User: Which surface of the target, a bacterial cytochrome c domain-containing protein, does this nanobody cover?
Target: MLRQIFKHISKLFSLLVLTSLLACTNQSEPALQQSVTAPNKPVNYQRWYTTQQVEQGQALYTQYCQACHLANAKGTQSWKKRLEDGSFPPPPLNGTAHAWHHSLEVLMRVIHQGGIPMGGRMPAFGETLSDDEKRAVIAYFQSFWPDEIYQKWAQMNAR
Starting nanobody: QVQLVESGGGLVQAGGSLRLSCAASESIFSSYSMGWFRQAPGPEREFVATIFWGNGFTYYRNSVKGRFTISRDNAKNTVYLQMNNMKPEDTAVYYCAAADDFLIEDPEEVDYWGQGTQVTVSS

This is the structural model for those sequences.
């Protein structure tokens, strides 16, 4: 009897640990995906990140980001519609929304401080993720960006 | 049809101060983040400062931090750029900008541009 109770407690504890990653449970709508055709630019920028950073970023994204920004960084479908509290749902990070308009510095800052200073619901990860881990998460979601979108971003980011 | 109107440009000595104004239509001011870009001789408009329409969150280009301050006057639907301790490298045409994002740093994201106001800093 005591051994069965201990096994059920262990299973419930594992289930509770998985459920504690649902900090963004208010995010229920699928992301709207858009294809973006960027203007042709003469400079060809190499991707700043390595395959290792993308692989590390995938693991971190799955653990900390995917519950809200969804699989493959697709975000919520109606992300432009404010929620009842006036905040925005988690947007796509796959290059179909606003993320590619922001420098690496700003992307790092948003992960560090979260969205609350800007009226959003995204938690701060500055106490949870190192700077290298934040860069790895960015590398992962940038890996979905079409080359045309990445080139426009890299040109803006280099200024 | 005019959505954004800049004013306050001119000539200033190095170390001096100047304040730019951008009057916006009510619909832009209430729903769009606003900011300032500048264009010196060269190919592209450079981000200077932005202010979020909601809670007034601000973000600055590093080279102007501590010298420039962006602010809003909700009664006048106007955004200001206070420029202190000005340097010759601040010489540019300054453009007011508005976009549907929490902050603006990419000129390709800008939905509305002002016509620009010249700022010249003499050494």
């Amino acid at each position: 009897m005591l051994r069965q109770i201990f096994k059920h407690i262990s299973k419930l504890f594992s289930l509770l640990v998985l459920t504690s990653l649902l900090a963004c449970t208010n995010q229920s709508e699928p992301a709207l995906q858009q294809s973006v055709t960027a203007p042709n630019k003469p400079v060809n920028y190499q991707r700043w990140y390595t395959t290792q950073q993308v692989e590390q970023g995938q693991a971190l994204y799955t653990q900390y980001c995917q519950a809200c920004h969804l699989a493959n960084a697709k975000g919520t479908q109606s992300w432009k519609k404010r929620l009842e509290d006036g905040s925005f749902p988690p947007p796509p990070l796959n290059g179909t929304a606003h993320a590619w308009h922001h420098s690496l510095e700003v992307l790092m800052r948003v992960i560090h401080q979260g969205g609350i200073p800007m009226g959003g619901r995204m938690p701060a990860f500055g106490e949870t993720l190192s700077d290298d881990e934040k860069r790895a998460v960015i590398a992962y979601f940038q890996s979905f960006w079409p080359d045309e979108i990445y080139q426009k971003w890299a040109q803006m980011n280099a200024r | 049809q005019v959505q954004l109107v800049e004013s306050g440009g001119g000539l200033v000595q190095a170390g001096g101060s100047l304040r730019l104004s951008c009057a916006a239509s009510e619909s832009i001011f209430s729903s769009y983040s606003m900011g300032w870009f500048r264009q010196a001789p060269g190919p592209e408009r450079e981000f200077v400062a932005t202010i979020f329409w909601g809670n007034g969150f601000t973000y600055y280009r590093n080279s102007v931090k501590g010298r420039f301050t962006i602010s809003r006057d909700n009664a006048k639907n106007t955004v200001y750029l206070q420029m202190n301790n000005m340097k010759p490298e601040d010489t540019a045409v300054y453009y007011c900008a508005a976009a549907d994002d929490f902050l603006i740093e990419d000129p390709e994201e800008v939905d509305y541009w002002g016509q620009g106001t010249q700022v010249t800093v003499s050494s």

Model: It covers a helical face and neighbouring loops, where histidines lie beside hydrophobic and basic side chains. All structures and binding changes here are predicted, not measured. Numbering is sequential along each chain, not by an antibody scheme.

User: The binder's Glu109, in CDR3, hydrogen-bonds to target His98 and rests against His101. Is Glu109→Tyr expected to enhance or reduce affinity?

Model: To reduce it greatly. No reliable pose emerges, perhaps because these histidines prefer a carboxylate to a ring. The starting design remains the incumbent, the best so far.

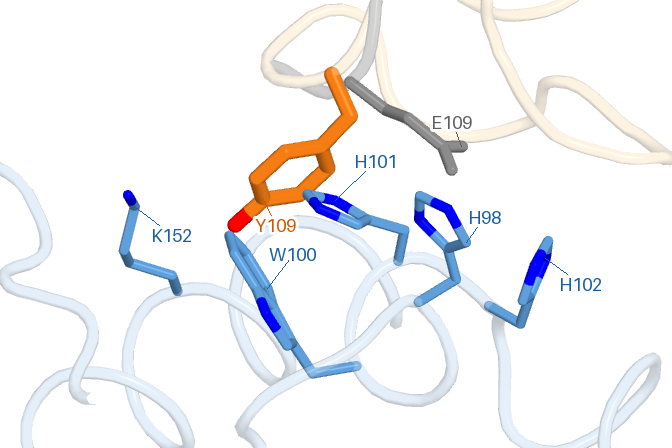
Glu109→Tyr overlaid near target His98 and His101, with the old side chain gray, the new orange and target residues blue. These views use one predicted model apiece and draw its polar contacts as dashes; the description keeps to bonds found in a majority of the models.

User: Also in CDR3, Asp100's backbone hydrogen-bonds to target His98, and Leu103 touches target Val106. Is predicted binding lower or higher after Asp100→Gln with Leu103→Tyr?

Model: Much lower, with no dependable placement. Lost charge or added bulk could be responsible.

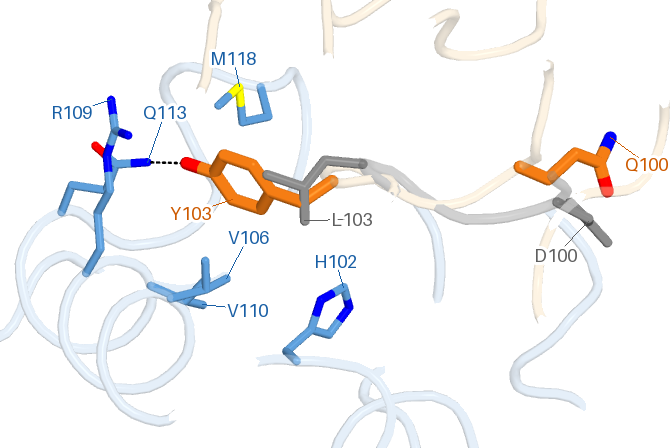
Asp100→Gln and Leu103→Tyr, with target His102, Val106 and Arg109.

User: Phe57, in CDR2, lies against target Arg109 and Met118. Does Phe57→Leu, together with Leu103→Gly at the Val106 contact, make the binder less effective?

Model: Yes, far less in the prediction, and the pose is uncertain. Both substitutions remove hydrophobic surface, so either may contribute.

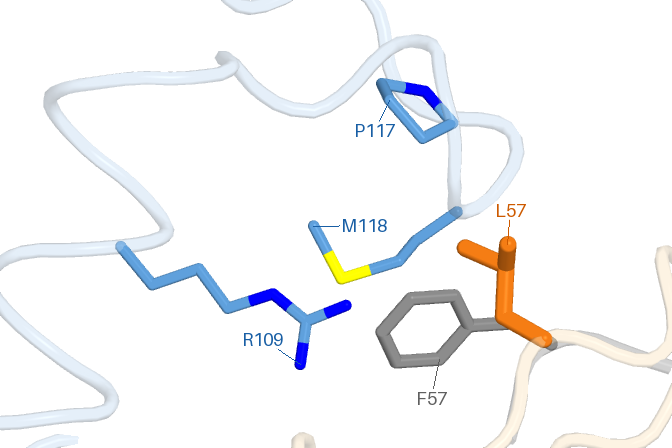
Phe57→Leu overlaid near target Arg109, Pro117 and Met118.

User: Back at the binder's Glu109, beside target His98 and His101, should Glu109→Phe enhance or reduce affinity?

Model: A large reduction is expected, again without a trustworthy pose. Both aromatics fare badly, suggesting that this site needs the acid or lacks room for rings.

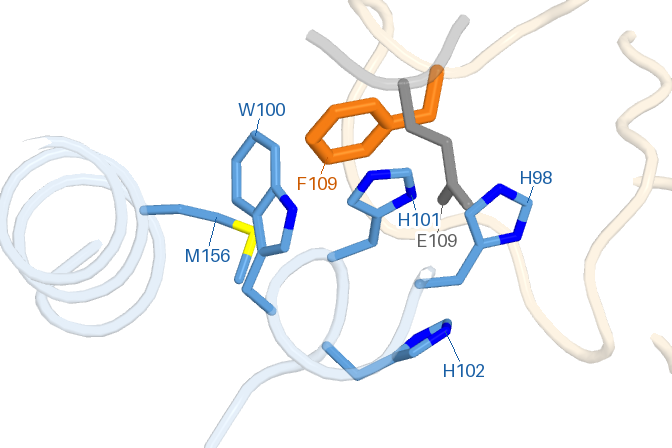
Glu109→Phe, with target His98, Trp100 and His101.

User: Asn55, in CDR2, hydrogen-bonds to the backbone of target Pro117. Asp101, in CDR3, touches target His98 and hydrogen-bonds to His102. Is modelled binding lower or higher after Asn55→Ile with Asp101→Asn?

Model: Much lower, and the binder cannot be placed with confidence. Both substitutions alter polar contacts, and their effects are inseparable here.

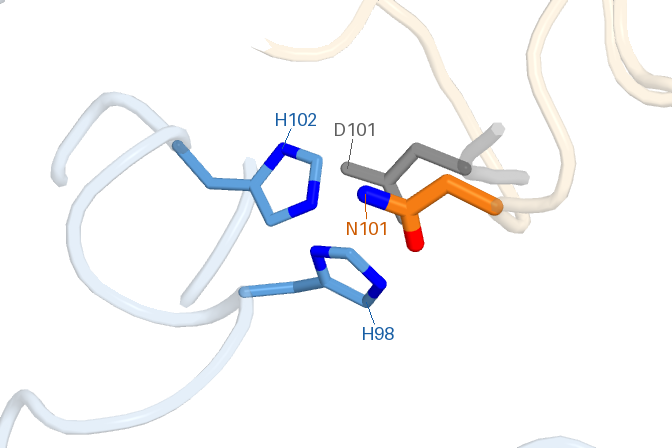
Asp101→Asn beside target His98 and His102.

User: Phe52, in CDR2, leans on target Met118. Does Phe52→Thr, with Asn55→Ala at the Pro117 hydrogen bond, leave the binder less effective?

Model: No, it is predicted to be more effective, and becomes the incumbent. Thr52 still meets Met118, while Ala55 only grazes Pro117 and Met118. Smaller side chains may let CDR2 settle more comfortably.

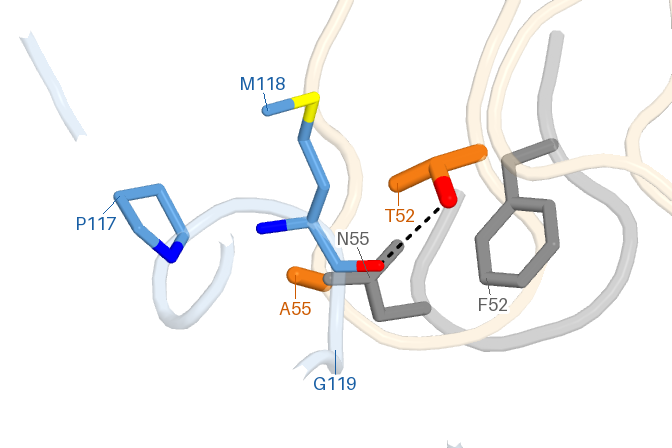
Phe52→Thr and Asn55→Ala near target Pro117, Met118 and Gly119.

User: The binder's Leu103 now brushes target His102 and Val106. Its Glu105 hydrogen-bonds to target His102 and Ser103 and touches Val106. Is Leu103→Ala with Glu105→Asp expected to be enhancing or reducing?

Model: Reducing, so the incumbent stays. Asp105 keeps its bonds to His102 and the Ser103 backbone but loses the Ser103 side chain, and neither new residue touches Val106. Shorter reach is a plausible cause.

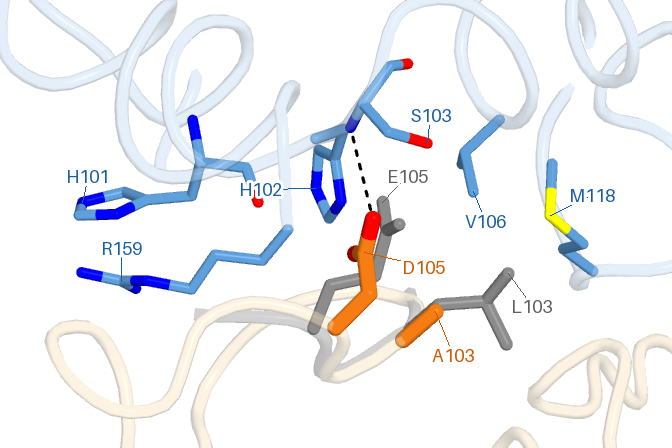
Leu103→Ala and Glu105→Asp, with target His102, Ser103 and Val106.

User: Ala55 has only that light contact with target Pro117 and Met118. Is computed binding lower or higher after the reversal Ala55→Asn?

Model: Essentially the same, and Ala55 stays. Asn55 hydrogen-bonds to the backbone of target Ile116 and Pro117, while the binder's Phe57 loses touch with target Gln113. Those bonds seem to bring little net benefit, which points to Phe52→Thr as the source of the earlier gain.

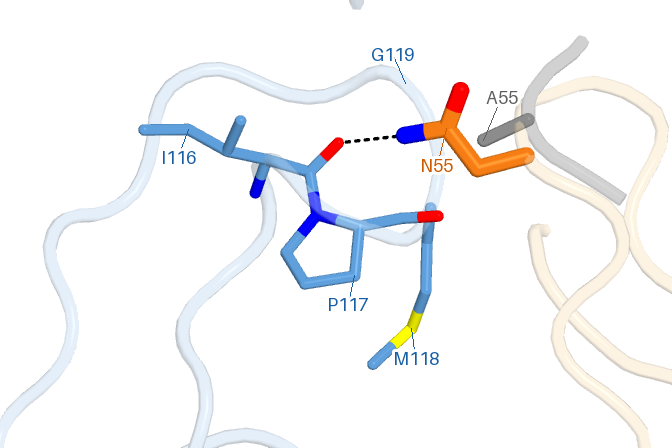
Ala55→Asn beside target Ile116, Pro117 and Met118.

User: In the incumbent, Phe57 contacts target Arg109, Gln113, Pro117 and Met118. Does Phe57→Tyr make the binder less effective?

Model: No, the prediction is more effective, and Tyr57 is carried forward. It stays against Pro117 and Met118 and hydrogen-bonds to Arg109 and Gln113, so a hydroxyl probably suits this polar rim. The binder's Tyr59 also reaches Arg109, although framework Lys65 now sits near that like charge.

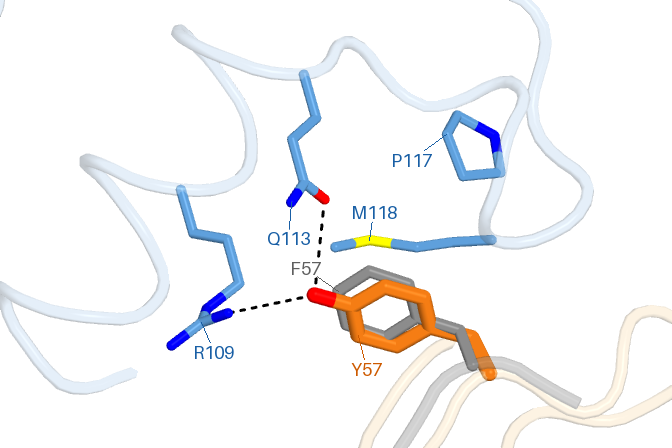
Phe57→Tyr among target Arg109, Gln113, Pro117 and Met118.

User: Asp106, in CDR3, hydrogen-bonds to target His101 and touches Met156. Is Asp106→Gln expected to enhance or reduce affinity?

Model: To reduce it sharply. Gln106 keeps only Met156, and a new bond from the binder's Glu109 to His101 does not compensate. A short acid seems to fit this histidine better than a longer amide.

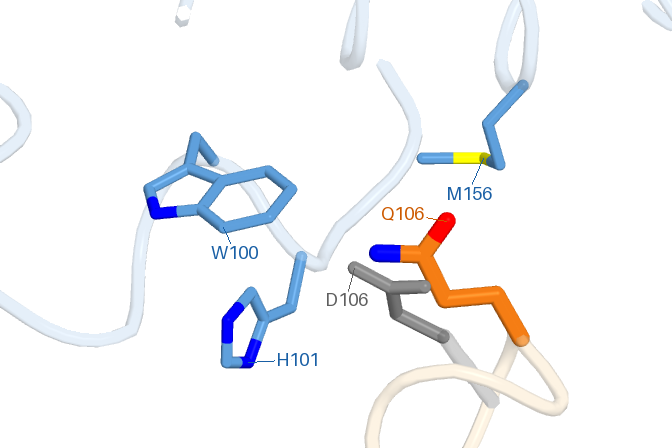
Asp106→Gln, with target Trp100, His101 and Met156.

User: The binder's Asp101 still touches target His98 and bonds to His102. Is predicted binding lower or higher after Asp101→Thr?

Model: Far lower, with no convincing pose. A neutral, branched side chain probably cannot replace the carboxylate's bond to His102.

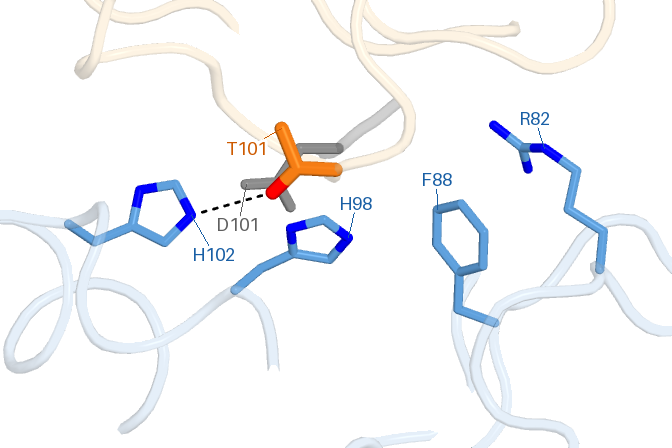
Asp101→Thr beside target His98 and His102.

User: Phe29, in CDR1, has no lasting contact with the target. Does Phe29→Ser render the binder less effective?

Model: No, it is modelled as more effective and joins the incumbent. Ser29 makes no lasting contact either, and the binder's Glu105 loses its hydrogen bond to target His102. The contacts do not explain the gain.

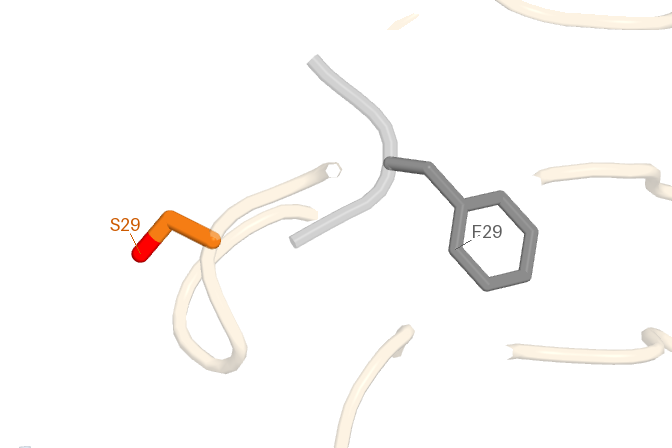
Phe29→Ser, with the old binder overlaid on the new pose and no target residue close enough to draw.

User: The binder's Leu103 rests on target His102 and Val106. Should Leu103→Phe alone enhance or reduce affinity?

Model: A large reduction is expected. Phe103 keeps Val106 but trades His102 for target Arg109. Several hydrogen bonds form elsewhere, yet the binder's Tyr57 loses its bond to Gln113 and Tyr59 leaves Arg109. The ring may be pushing its neighbours out of position.

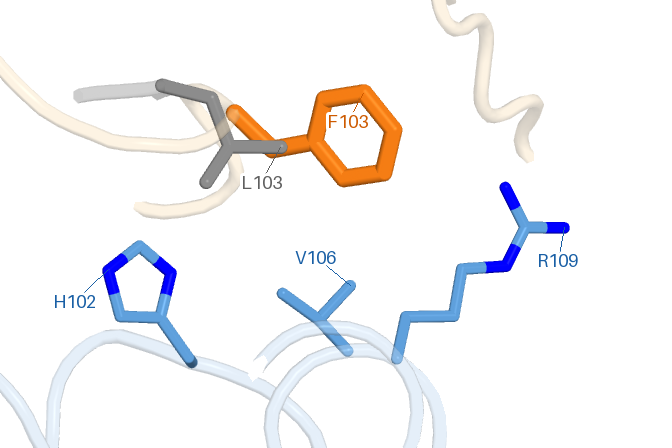
Leu103→Phe, with target His102, Val106 and Arg109.

User: The binder's Asp101 contacts target His98 and His102, while its Glu105 bonds to target Ser103 and touches His102 and Val106. Is computed binding lower or higher after Asp101→Gly with Glu105→Thr?

Model: Much lower, and no reliable pose is found. Two acids leave the histidine patch together, though changing Asp101 alone can already cause a drop of this kind.

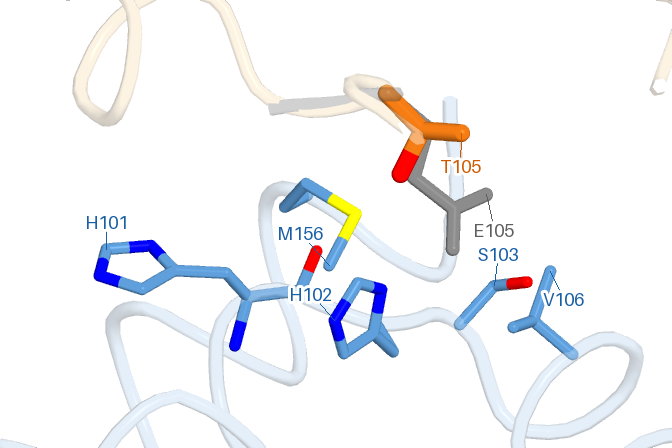
Glu105→Thr overlaid near target His102, Ser103 and Val106.

User: Ser31, in CDR1, hydrogen-bonds to target Arg82, while Ala99, in CDR3, has no stable contact. Does Ser31→Arg with Ala99→Ser make the binder less effective?

Model: Yes, less effective in the prediction. Arg31 bonds to Arg82 through its backbone but brings two positive charges together. The binder's Tyr57 also loses target Pro117, and its Phe102 loses target Val106. Repulsion is plausible, though Ser99, still without contacts, could act indirectly.

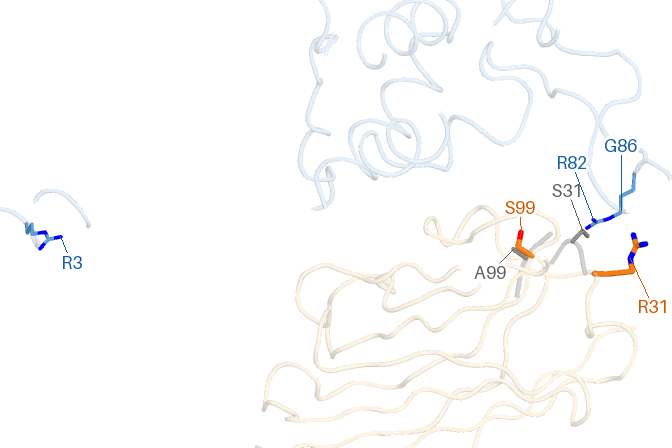
Ser31→Arg and Ala99→Ser, with target Arg3, Arg82 and Gly86.

User: In CDR3, Glu108 forms a salt bridge with target Lys152, and Asp111 has no persistent partner. Is Glu108→Ile with Asp111→Trp expected to be enhancing or reducing?

Model: Strongly reducing, with the placement uncertain. Isoleucine cannot form that salt bridge, but the bulky tryptophan might also disturb the loop.

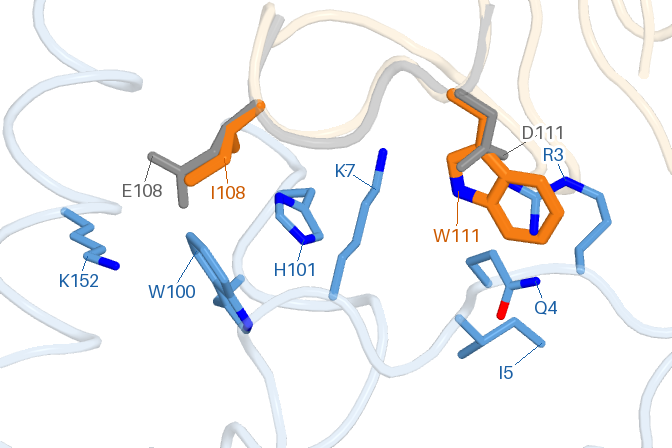
Glu108→Ile and Asp111→Trp overlaid near target Trp100, His101 and Lys152.

User: With the binder's Asp101 against target His98 and bonded to His102, is predicted binding lower or higher after Asp101→Asn by itself?

Model: Far lower. Asn101 still touches His98 but loses the His102 bond. Asparagine nearly matches aspartate in shape, so the carboxylate itself appears to matter.

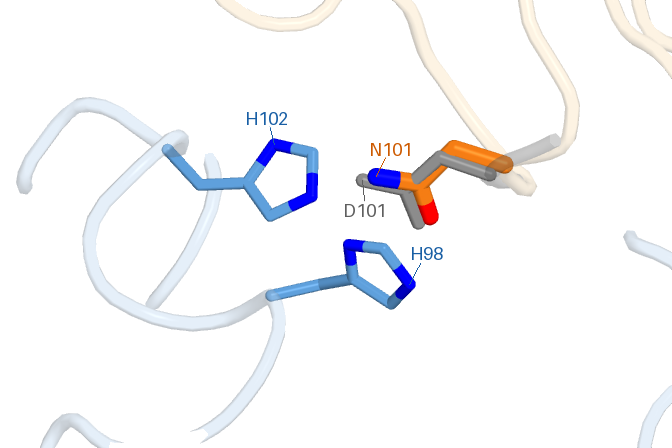
Asp101→Asn, with target His98 and His102.

User: Ser31 bonds to target Arg82, and Phe102, in CDR3, contacts target His102, Val106, Val110 and Met118. Does Ser31→Tyr with Phe102→Ala leave the binder less effective?

Model: Yes, it is predicted to be less effective. Tyr31 touches Arg82 and Gly86 without the hydrogen bond. Ala102 retains only Met118, which the binder's Leu103 now also reaches. Either the missing bond or the emptied hydrophobic patch could explain the loss.

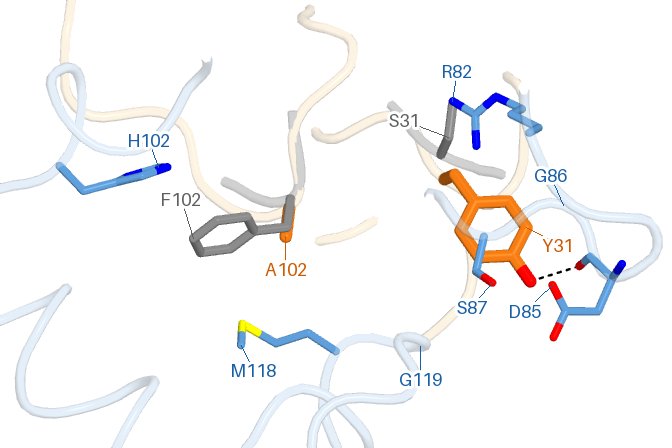
Ser31→Tyr and Phe102→Ala, with target Arg82, Gly86, His102 and Met118.

User: Which design comes out best overall?

Model: The incumbent carrying Phe29→Ser, Phe52→Thr, Asn55→Ala and Phe57→Tyr. It is predicted to bind far better than the start, with a confidently modelled interface.
Final nanobody: QVQLVESGGGLVQAGGSLRLSCAASESISSSYSMGWFRQAPGPEREFVATITWGAGYTYYRNSVKGRFTISRDNAKNTVYLQMNNMKPEDTAVYYCAAADDFLIEDPEEVDYWGQGTQVTVSS

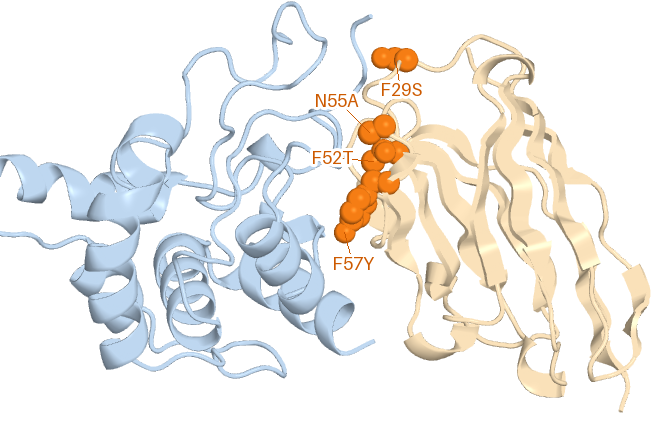
The final complex, with the target pale blue, the binder pale orange and the substituted side chains as orange spheres.

User: What does this target want from a binder?

Model: The predictions favor an acidic CDR3 against the target's histidines. Single substitutions support keeping Asp101 at His98 and His102, and Asp106 and Glu109 at His101. Paired steps give weaker support for Glu105 at Ser103, Glu108 at Lys152, Phe102 on the hydrophobic patch around Val110, and Ser31 at Arg82.

Beside target Val106, they favor the medium-sized Leu103. In CDR2, they favor the smaller Thr52 against Met118 and Tyr57 for its ring contacts and its bond to Gln113, while position 55 accepts alanine or asparagine. Ser29 helps for reasons the contacts leave open.

They disfavor neutralizing the acids that face the histidines, putting aromatics at binder position 103 or 109 and, more tentatively, placing a positive charge beside target Arg82.